How does a small helical protein hold a surface that is greasy in the middle and charged around the rim? That is the problem posed by the DUF306 domain-containing protein from Paraprevotella. One of its helices offers a strip of oily side chains bordered by acidic and basic ones. Beside it, a sheet and its loops present polar groups, which give up water when covered and need hydrogen bonds in return. Everything said here about structure and binding is calculated, not measured.

Target sequence: MMKRACLMAALMAATAFITIGCQNDTESRIAGIYEHPALPGQTFEFHADHTFMNTTGAGTMDCIIKHPGTWKVDGDSLIIANDIQNTTYEFGDSITEENKTLVKELFERMAQKRPERTAFKIIDVDEKMLSLEKNGQITTYVRTDSLNR

Starting binder: MTREEIREFLAYLLQSMAQLNPSEEEVEDFKEEIIDVLAKYNPNFDEKSEEEVSQLIEEIVKEYQ

The starting binder has 65 residues. Its M1, F9, L13, I34 and V37 cover the target's oily L102, L106 and F107. Its E33 and D36 form salt bridges with the target's R109, and K40 forms one with E105. Its Y12 and N21 meet the polar strands and loops. Each candidate below mutates the parent sequence, which changes only when a candidate is predicted to bind better.

### S16P/L20Q

Up, down or flat: how does S16P/L20Q affect predicted binding? Flat, so the parent sequence stays. S16, on the binder's first helix, touches the target's T56; P16 keeps that and adds H67. L20, in the loop that follows, makes a backbone hydrogen bond to K134. Q20 keeps it, bonds to T118 as well and lies against F120. The cost of burying a polar glutamine may cancel the extra contacts.

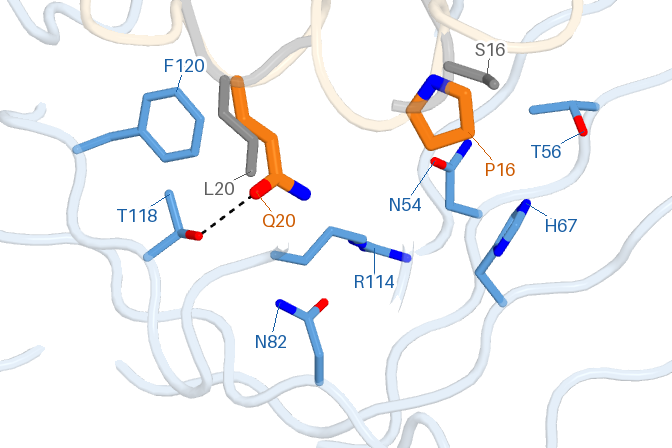
Close-up of S16P and L20Q near target residues N54, T56, H67, N82, R114, T118 and F120, with old side chains gray, new ones orange and the target blue. The close-ups each come from a single predicted structure, whose polar contacts are dashed; the description keeps to bonds found in a majority of the models.

### M17L/L20G

What does M17L/L20G do to predicted affinity? It rises by a large margin, and both mutations join the parent sequence. M17, late in the first helix, meets only M110 of the target. L17 reaches F107, M110 and A111, and its backbone bonds to R114. G20 gives up the backbone bond to K134 and merely grazes its surroundings, while nearby Q19 gains hydrogen bonds to N82 and T118. Oily leucine suits this oily patch, a likely part of the gain, but the two mutations can't be separated.

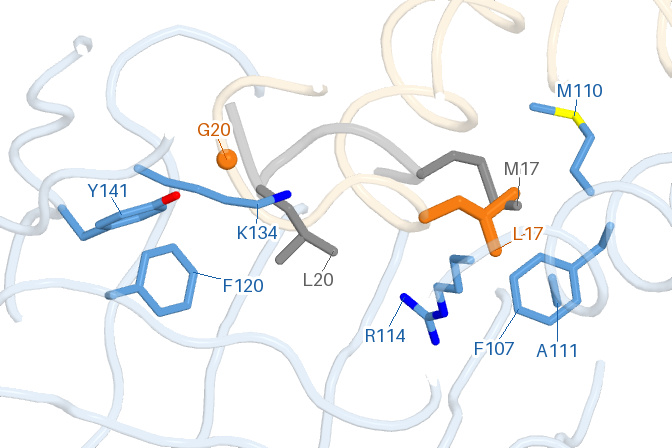
Close-up of M17L and L20G near target residues F107, M110, A111, R114, F120, K134 and Y141.

### E8Y/S23T/Y41W

Does E8Y/S23T/Y41W favour binding to the target? It is predicted to disfavour it strongly, so the parent sequence stays. On the first helix, E8 hydrogen-bonds to the target's T60; Y8 lies on A58 and M61 instead. In the loop, S23 has a faint contact with N135 that T23 loses. On the second helix, Y41 covers T101, L102 and E105 and hydrogen-bonds to E105. W41 turns to N99 and V103, and the whole binder settles differently. Tryptophan's bulk may be hard to fit here, though three mutations share the result.

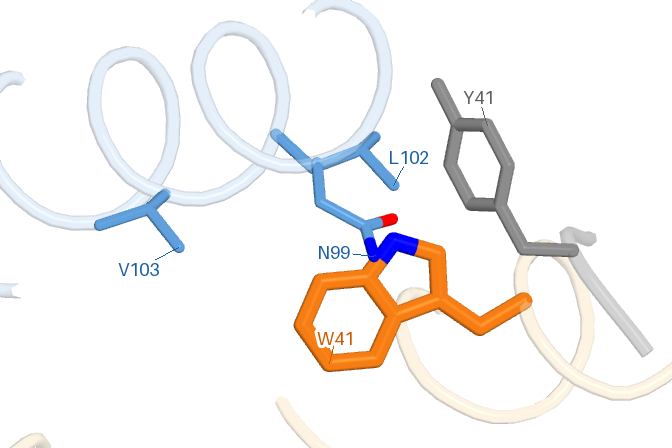
Close-up of Y41W near target residues N99, L102 and V103, with the old binder laid onto the new pose.

### F9P/S16P

Does F9P/S16P make this a better binder? No, a much worse one by prediction, and neither mutation is kept. F9, on the first helix, touches the target's M61, V103 and L106; P9 keeps only M61. S16 now makes backbone hydrogen bonds to N54 and R114 and a side-chain bond to T56. P16 loses all three, though it still touches T56, H67 and F107. S16P was flat earlier, when S16 had none of these bonds to lose, so the fall may come from their loss, from F9P, or from both.

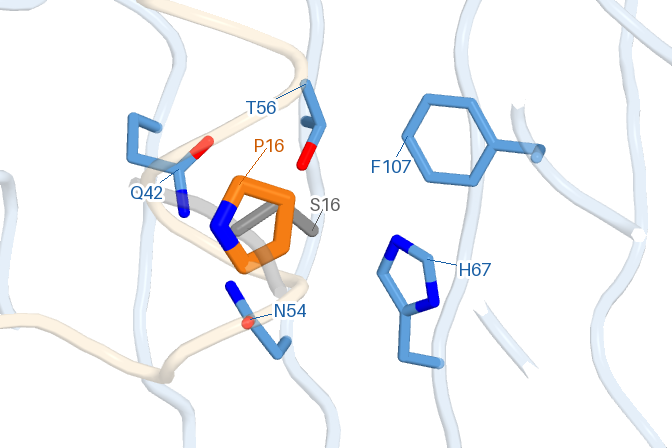
Close-up of S16P near target residues Q42, N54, T56, H67 and F107.

### P22Q/V37N

Up, down or flat: where does P22Q/V37N take predicted binding? Down, and the parent sequence is unchanged. P22, in the loop, brushes the target's K134 and N135; Q22 brushes only N135. V37, on the second helix, rests against E105, L106 and R109, while N37 holds on to L106 alone. Polar asparagine is probably a poorer neighbour for that leucine, though P22Q may contribute.

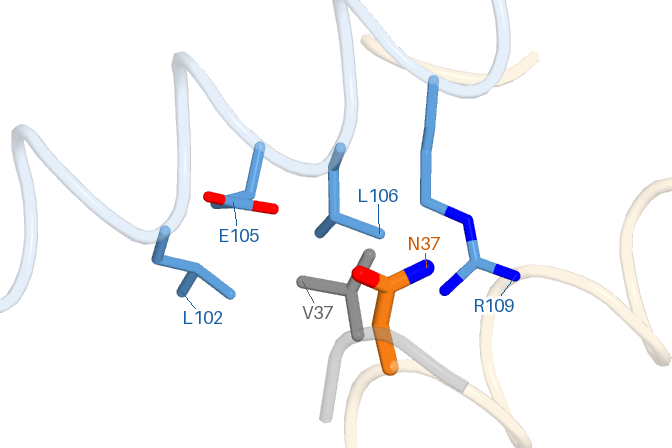
Close-up of V37N near target residues L102, E105, L106 and R109.

### Q19S/E33Q

How does predicted affinity respond to Q19S/E33Q? It falls, so both are dropped. Q19, at the end of the first helix, touches the target's F44 and T118 and hydrogen-bonds to N82 and T118. S19 touches T118 and F120 without those bonds. E33, on the second helix, forms salt bridges with R109 and K113; neutral Q33 can't, and only touches M110 and K113. Lost charge pairing is a plausible cause, but the two mutations aren't separated.

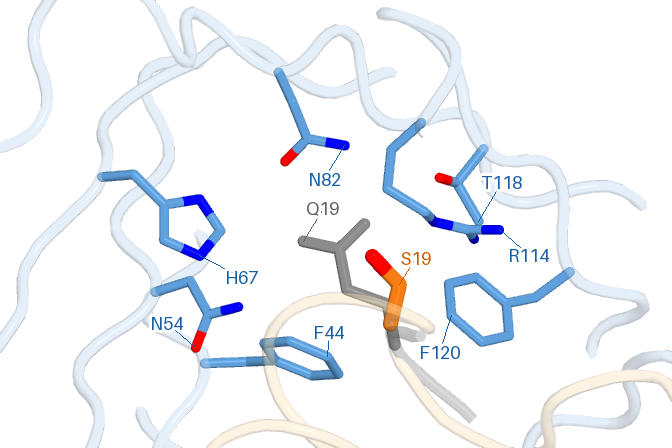
Close-up of Q19S near target residues F44, N54, H67, N82, R114, T118 and F120.

### D29P/I34K

Is D29P/I34K favourable for binding? No, it is predicted to disfavour it strongly, and the parent sequence stands. Both sites are on the second helix. D29 sits by the target's K113, which P29 only grazes. I34 nestles against L106 and M110, and K34 touches the same pair. The contact list hardly changes there, but a charged lysine against two oily residues is a likely penalty.

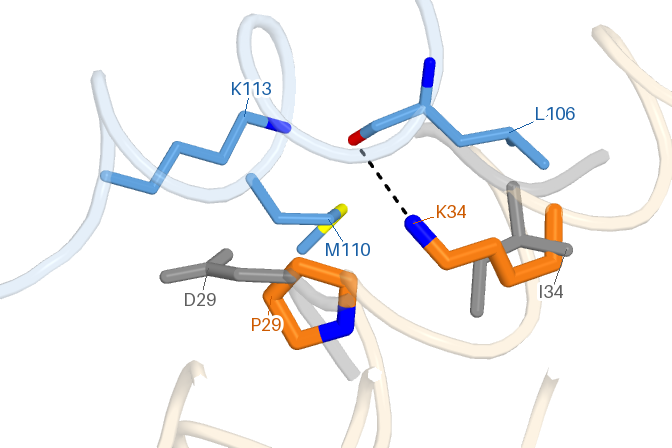
Close-up of D29P and I34K near target residues L106, M110 and K113.

### Y12W/D36S/Y64V

Would Y12W/D36S/Y64V give a better binder? No, a worse one by prediction, so none is adopted. On the first helix, Y12 spans target residues from L39 to A58 and hydrogen-bonds to the backbone of P40. W12 leaves L39 and P40 for C63, I65 and F107, and bonds to T56. On the second helix, D36 has a salt bridge with R109, which S36 replaces with a hydrogen bond. On the third, Y64 touches H36, A38 and L39, and V64 only L39. The lost charge pair may matter most, but nothing here isolates it.

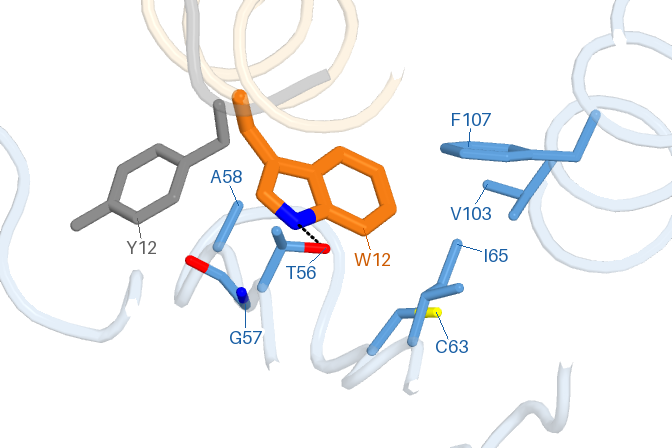
Close-up of Y12W near target residues T56, G57, A58, C63, I65, V103 and F107.

### F9L/Y12R/Q19M

Up, down or flat for F9L/Y12R/Q19M? Up, by prediction, and all three enter the parent sequence. L9 keeps V103 and L106 of the target and trades M61 for F107. Y12 had one hydrogen bond, to the backbone of P40; R12 bonds to the backbones of L39, P40 and G57. M19 swaps Q19's polar contacts with N82 and T118 for M110 and R114. Arginine's long, polar side chain can serve several hydrogen-bonding partners, which may help, but the three mutations share the credit.

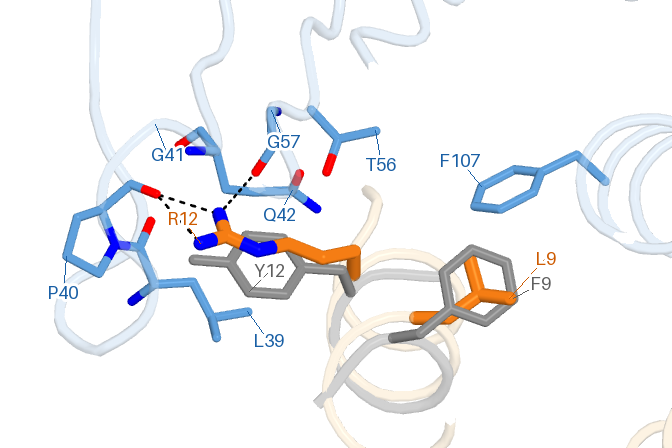
Close-up of F9L and Y12R near target residues L39, P40, G41, Q42, T56, G57 and F107.

### M1R/L10P

What happens to predicted affinity with M1R/L10P? It falls sharply, and the parent sequence is retained. M1, at the binder's start, touches the target's M61, N99 and L102; R1 touches nothing lasting. L10, on the first helix, grazes L106, and P10 loses even that. The whole binder moves. Proline tends to disrupt helices, a likely contributor alongside the lost oily contact.

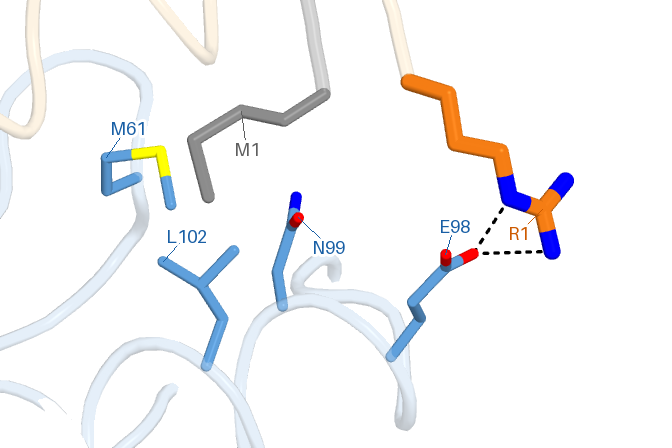
Close-up of M1R near target residues M61, E98, N99 and L102.

### D29G/Y41H

Does D29G/Y41H favour or disfavour binding? It is predicted to favour it, and both mutations are kept. D29 has no lasting contact in this parent, and G29 only brushes the target's K113. Y41 touches T101, L102 and E105 and hydrogen-bonds to E105; smaller H41 keeps the bond and the first two contacts. Elsewhere, S16 regains its backbone bond to N54, while L17 leaves F44 and F52. These contacts don't clearly explain the gain.

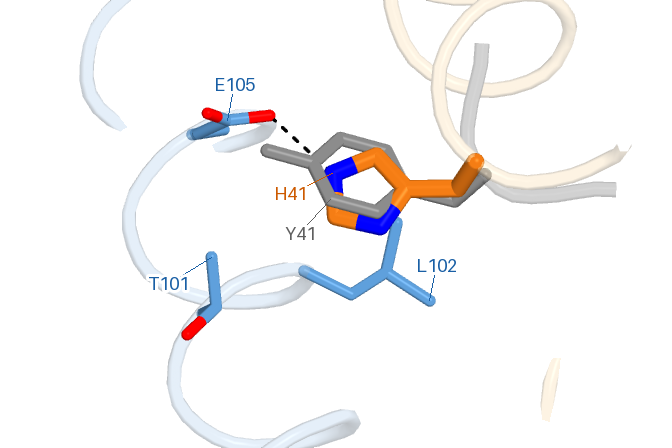
Close-up of Y41H near target residues T101, L102 and E105.

### E5I/L17Y

Is the E5I/L17Y candidate a better binder? It is predicted to be no different, so the parent sequence stays. E5, on the first helix, skims the target's T60 and M61, and so does I5. L17 touches F107, M110 and A111; Y17 shifts to M110, K113 and R114. Tyrosine is both aromatic and polar, which may let it tolerate this more charged edge.

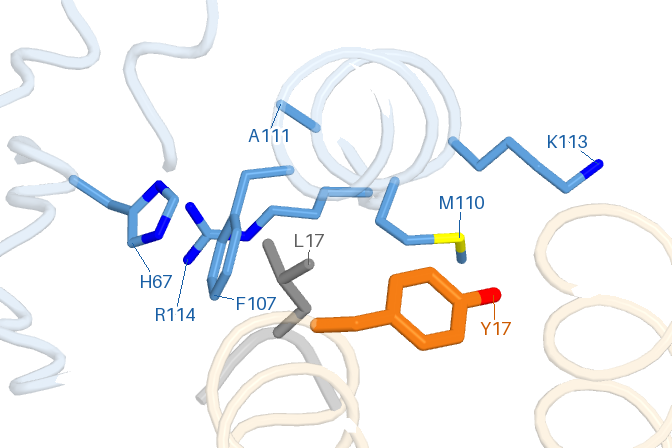
Close-up of L17Y near target residues H67, F107, M110, A111, K113 and R114.

### A18K/I34K

Up, down or flat: what does A18K/I34K do to predicted binding? Steeply down, and neither mutation stays. A18, late in the first helix, makes a backbone hydrogen bond to the target's K134, which K18 loses. K34 still touches L106 and M110, and even bonds to the backbone of L106. I34K has now appeared with two different partners, with a large predicted loss each time, consistent with a charge being unwelcome in this oily spot.

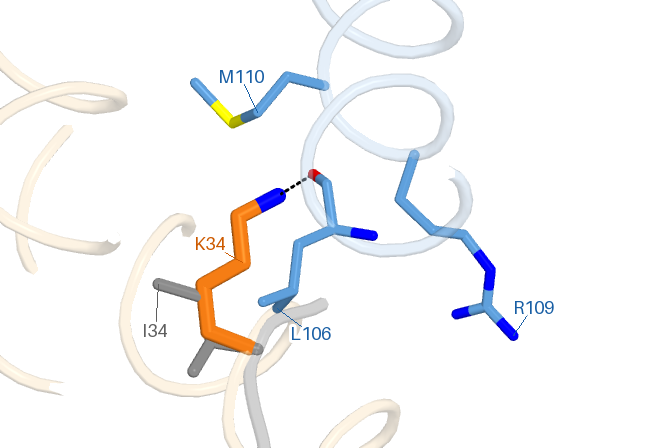
Close-up of I34K near target residues L106, R109 and M110.

### E5D/N21F

How does E5D/N21F change predicted affinity? It holds steady, so nothing is adopted. D5 gains a hydrogen bond to the target's T60. In the loop, N21 bonds to K134 and N135 through its backbone, and to the backbone of N135 through its side chain. F21 keeps the backbone bonds and its contact with Q137. Those retained bonds may be why the swap is tolerated.

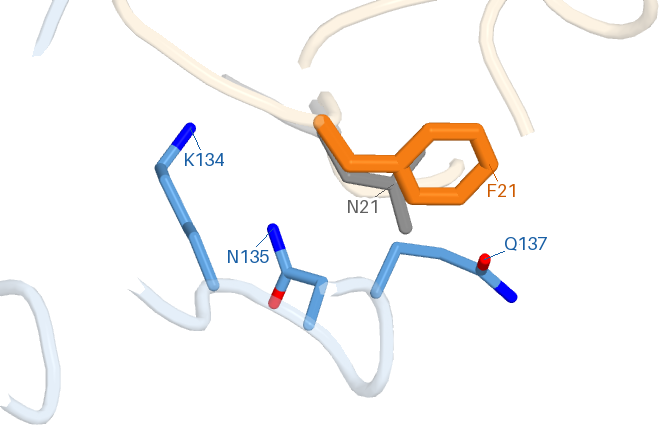
Close-up of N21F near target residues K134, N135 and Q137.

### Q15M/A18S/F30Y

Does Q15M/A18S/F30Y favour binding? By prediction it does neither good nor harm, and the parent sequence remains. M15 touches the target's L39 as Q15 did. S18 keeps A18's backbone bond to K134. On the second helix, Y30 covers M110 and K113 just as F30 did. Unchanged contacts fit an unchanged prediction.

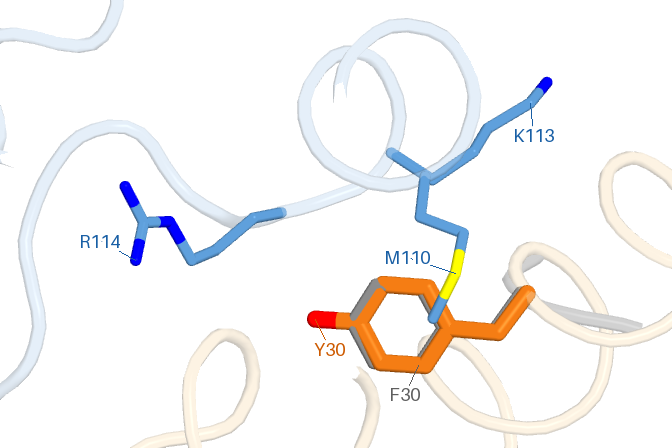
Close-up of F30Y near target residues M110, K113 and R114.

### L13K/H41N

Does L13K/H41N improve the binder? No, the prediction is far worse, and both are discarded. L13, on the first helix, sits against the target's L106, F107 and M110; K13 loses L106. On the second helix, N41 keeps H41's hydrogen bond to E105 but not its contacts with T101 and L102. Putting lysine's charge among oily residues is the likelier problem, though H41N isn't tested alone.

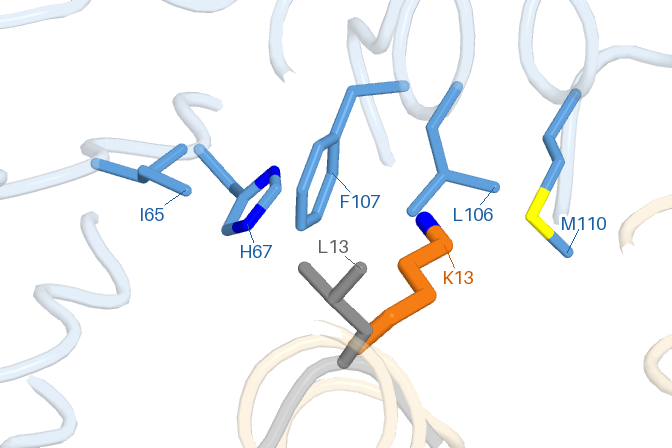
Close-up of L13K near target residues I65, H67, L106, F107 and M110.

### E5F/G29V/E32D

Up, down or flat for E5F/G29V/E32D? Flat, by prediction, and the parent sequence holds. F5 reaches the target's M61, I95, N99 and V103, far more than E5 touched. On the second helix, V29 still grazes K113, while D32 loses E32's faint contact with it. Meanwhile M1 leaves M61, L14 leaves M110 and S16 loses its backbone bond to N54. Gains and losses may simply offset.

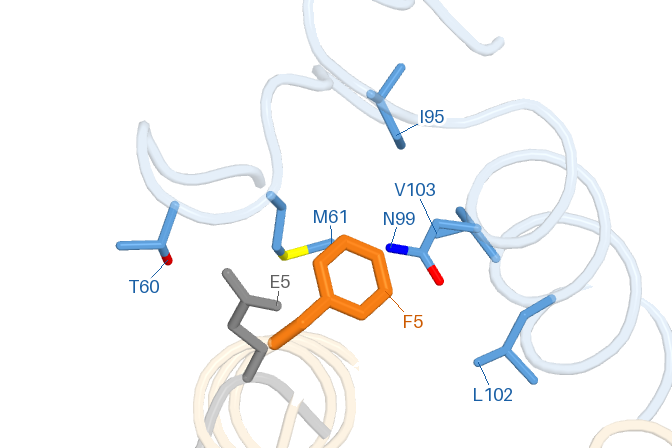
Close-up of E5F near target residues T60, M61, I95, N99, L102 and V103.

### R12L/L14V

What does R12L/L14V do to predicted affinity? It holds steady, so R12 and L14 stay. R12 hydrogen-bonds to the backbones of the target's P40 and G57. L12 gives those up and settles against T56, G57, A58, C63 and I65. V14, shorter than L14, only grazes M110. New oily contact may make up for the lost hydrogen bonds.

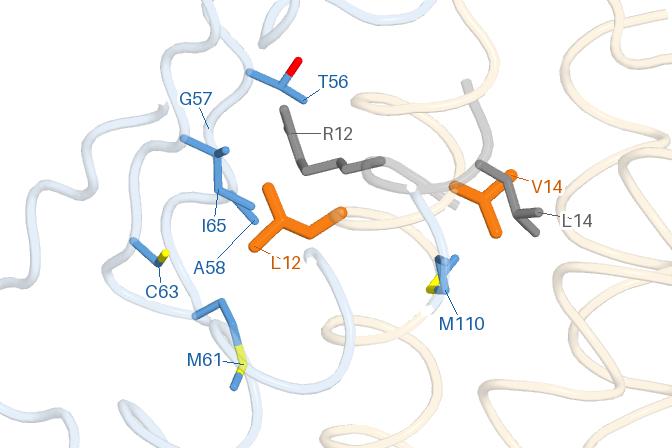
Close-up of R12L and L14V near target residues T56, G57, A58, M61, C63, I65 and M110.

### S16Q/Y64T

Is S16Q/Y64T good or bad for binding? Neither, by prediction, and the parent sequence is unchanged. S16 makes a backbone bond to the target's N54 and side-chain bonds to N54, T56 and H67. Q16 keeps the backbone bond, adds one to R114, and reaches the backbones of N54 and I65. On the third helix, Y64 touches A38, while T64 makes a backbone bond to H36. One polar, hydrogen-bonding residue seems able to stand in for another at position 16.

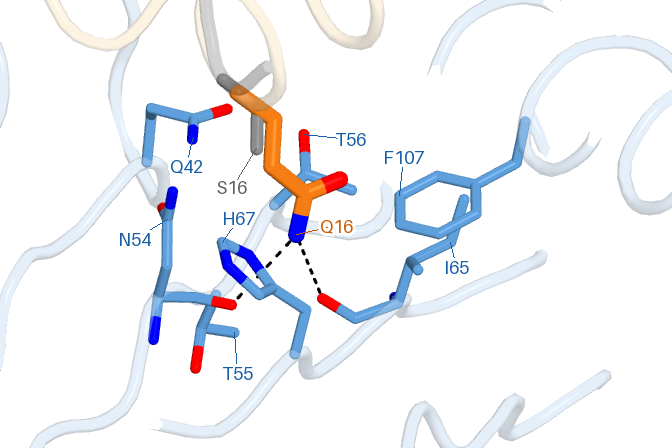
Close-up of S16Q near target residues Q42, N54, T55, T56, I65, H67 and F107.

### The best design

The best design carries F9L, Y12R, M17L, Q19M, L20G, D29G and Y41H, and is predicted to bind far better than the start.

Final binder: MTREEIRELLARLLQSLAMGNPSEEEVEGFKEEIIDVLAKHNPNFDEKSEEEVSQLIEEIVKEYQ

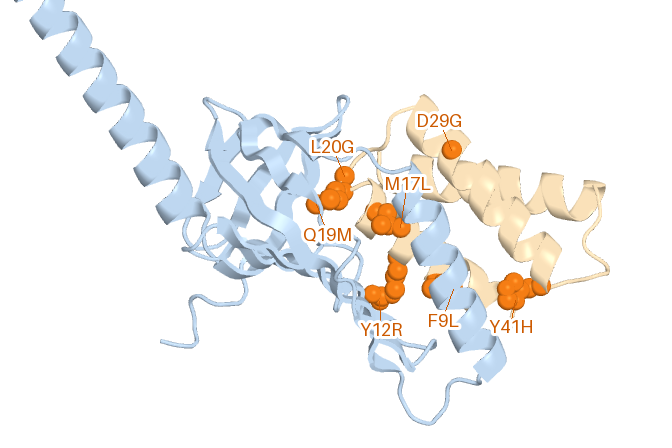
The whole final complex, with the target pale blue, the binder pale orange and the side chains that differ from the start shown as orange spheres.

### What this target wants from a binder

The predictions favor an oily core: L9, L13, L17, I34 and V37 of the binder against V103, L106, F107 and M110 of the target. Lysine at position 34 came with a large predicted loss in both of its candidates, and lysine at 13 did in its only one. Position 17 is more forgiving, since tyrosine was tolerated.

Around that core, acids at 33 and 36 pair with R109, and K40 pairs with E105. Both candidates that removed one of those acids were predicted worse, though always with other changes. At 41, histidine appeared in a gain, and tryptophan and asparagine in large losses, again in company.

Towards the strands, position 16 favors a small or polar residue that keeps its backbone bond to N54. Position 12 accepts arginine or leucine about equally. Position 19 did better with methionine than with serine, each tested alongside other mutations.

Proline in the helices is best avoided: three of the four candidates that introduced it were predicted far worse, though none tested it alone. Positions 5, 15, 21 and 30 look permissive, so they leave room to adjust other properties.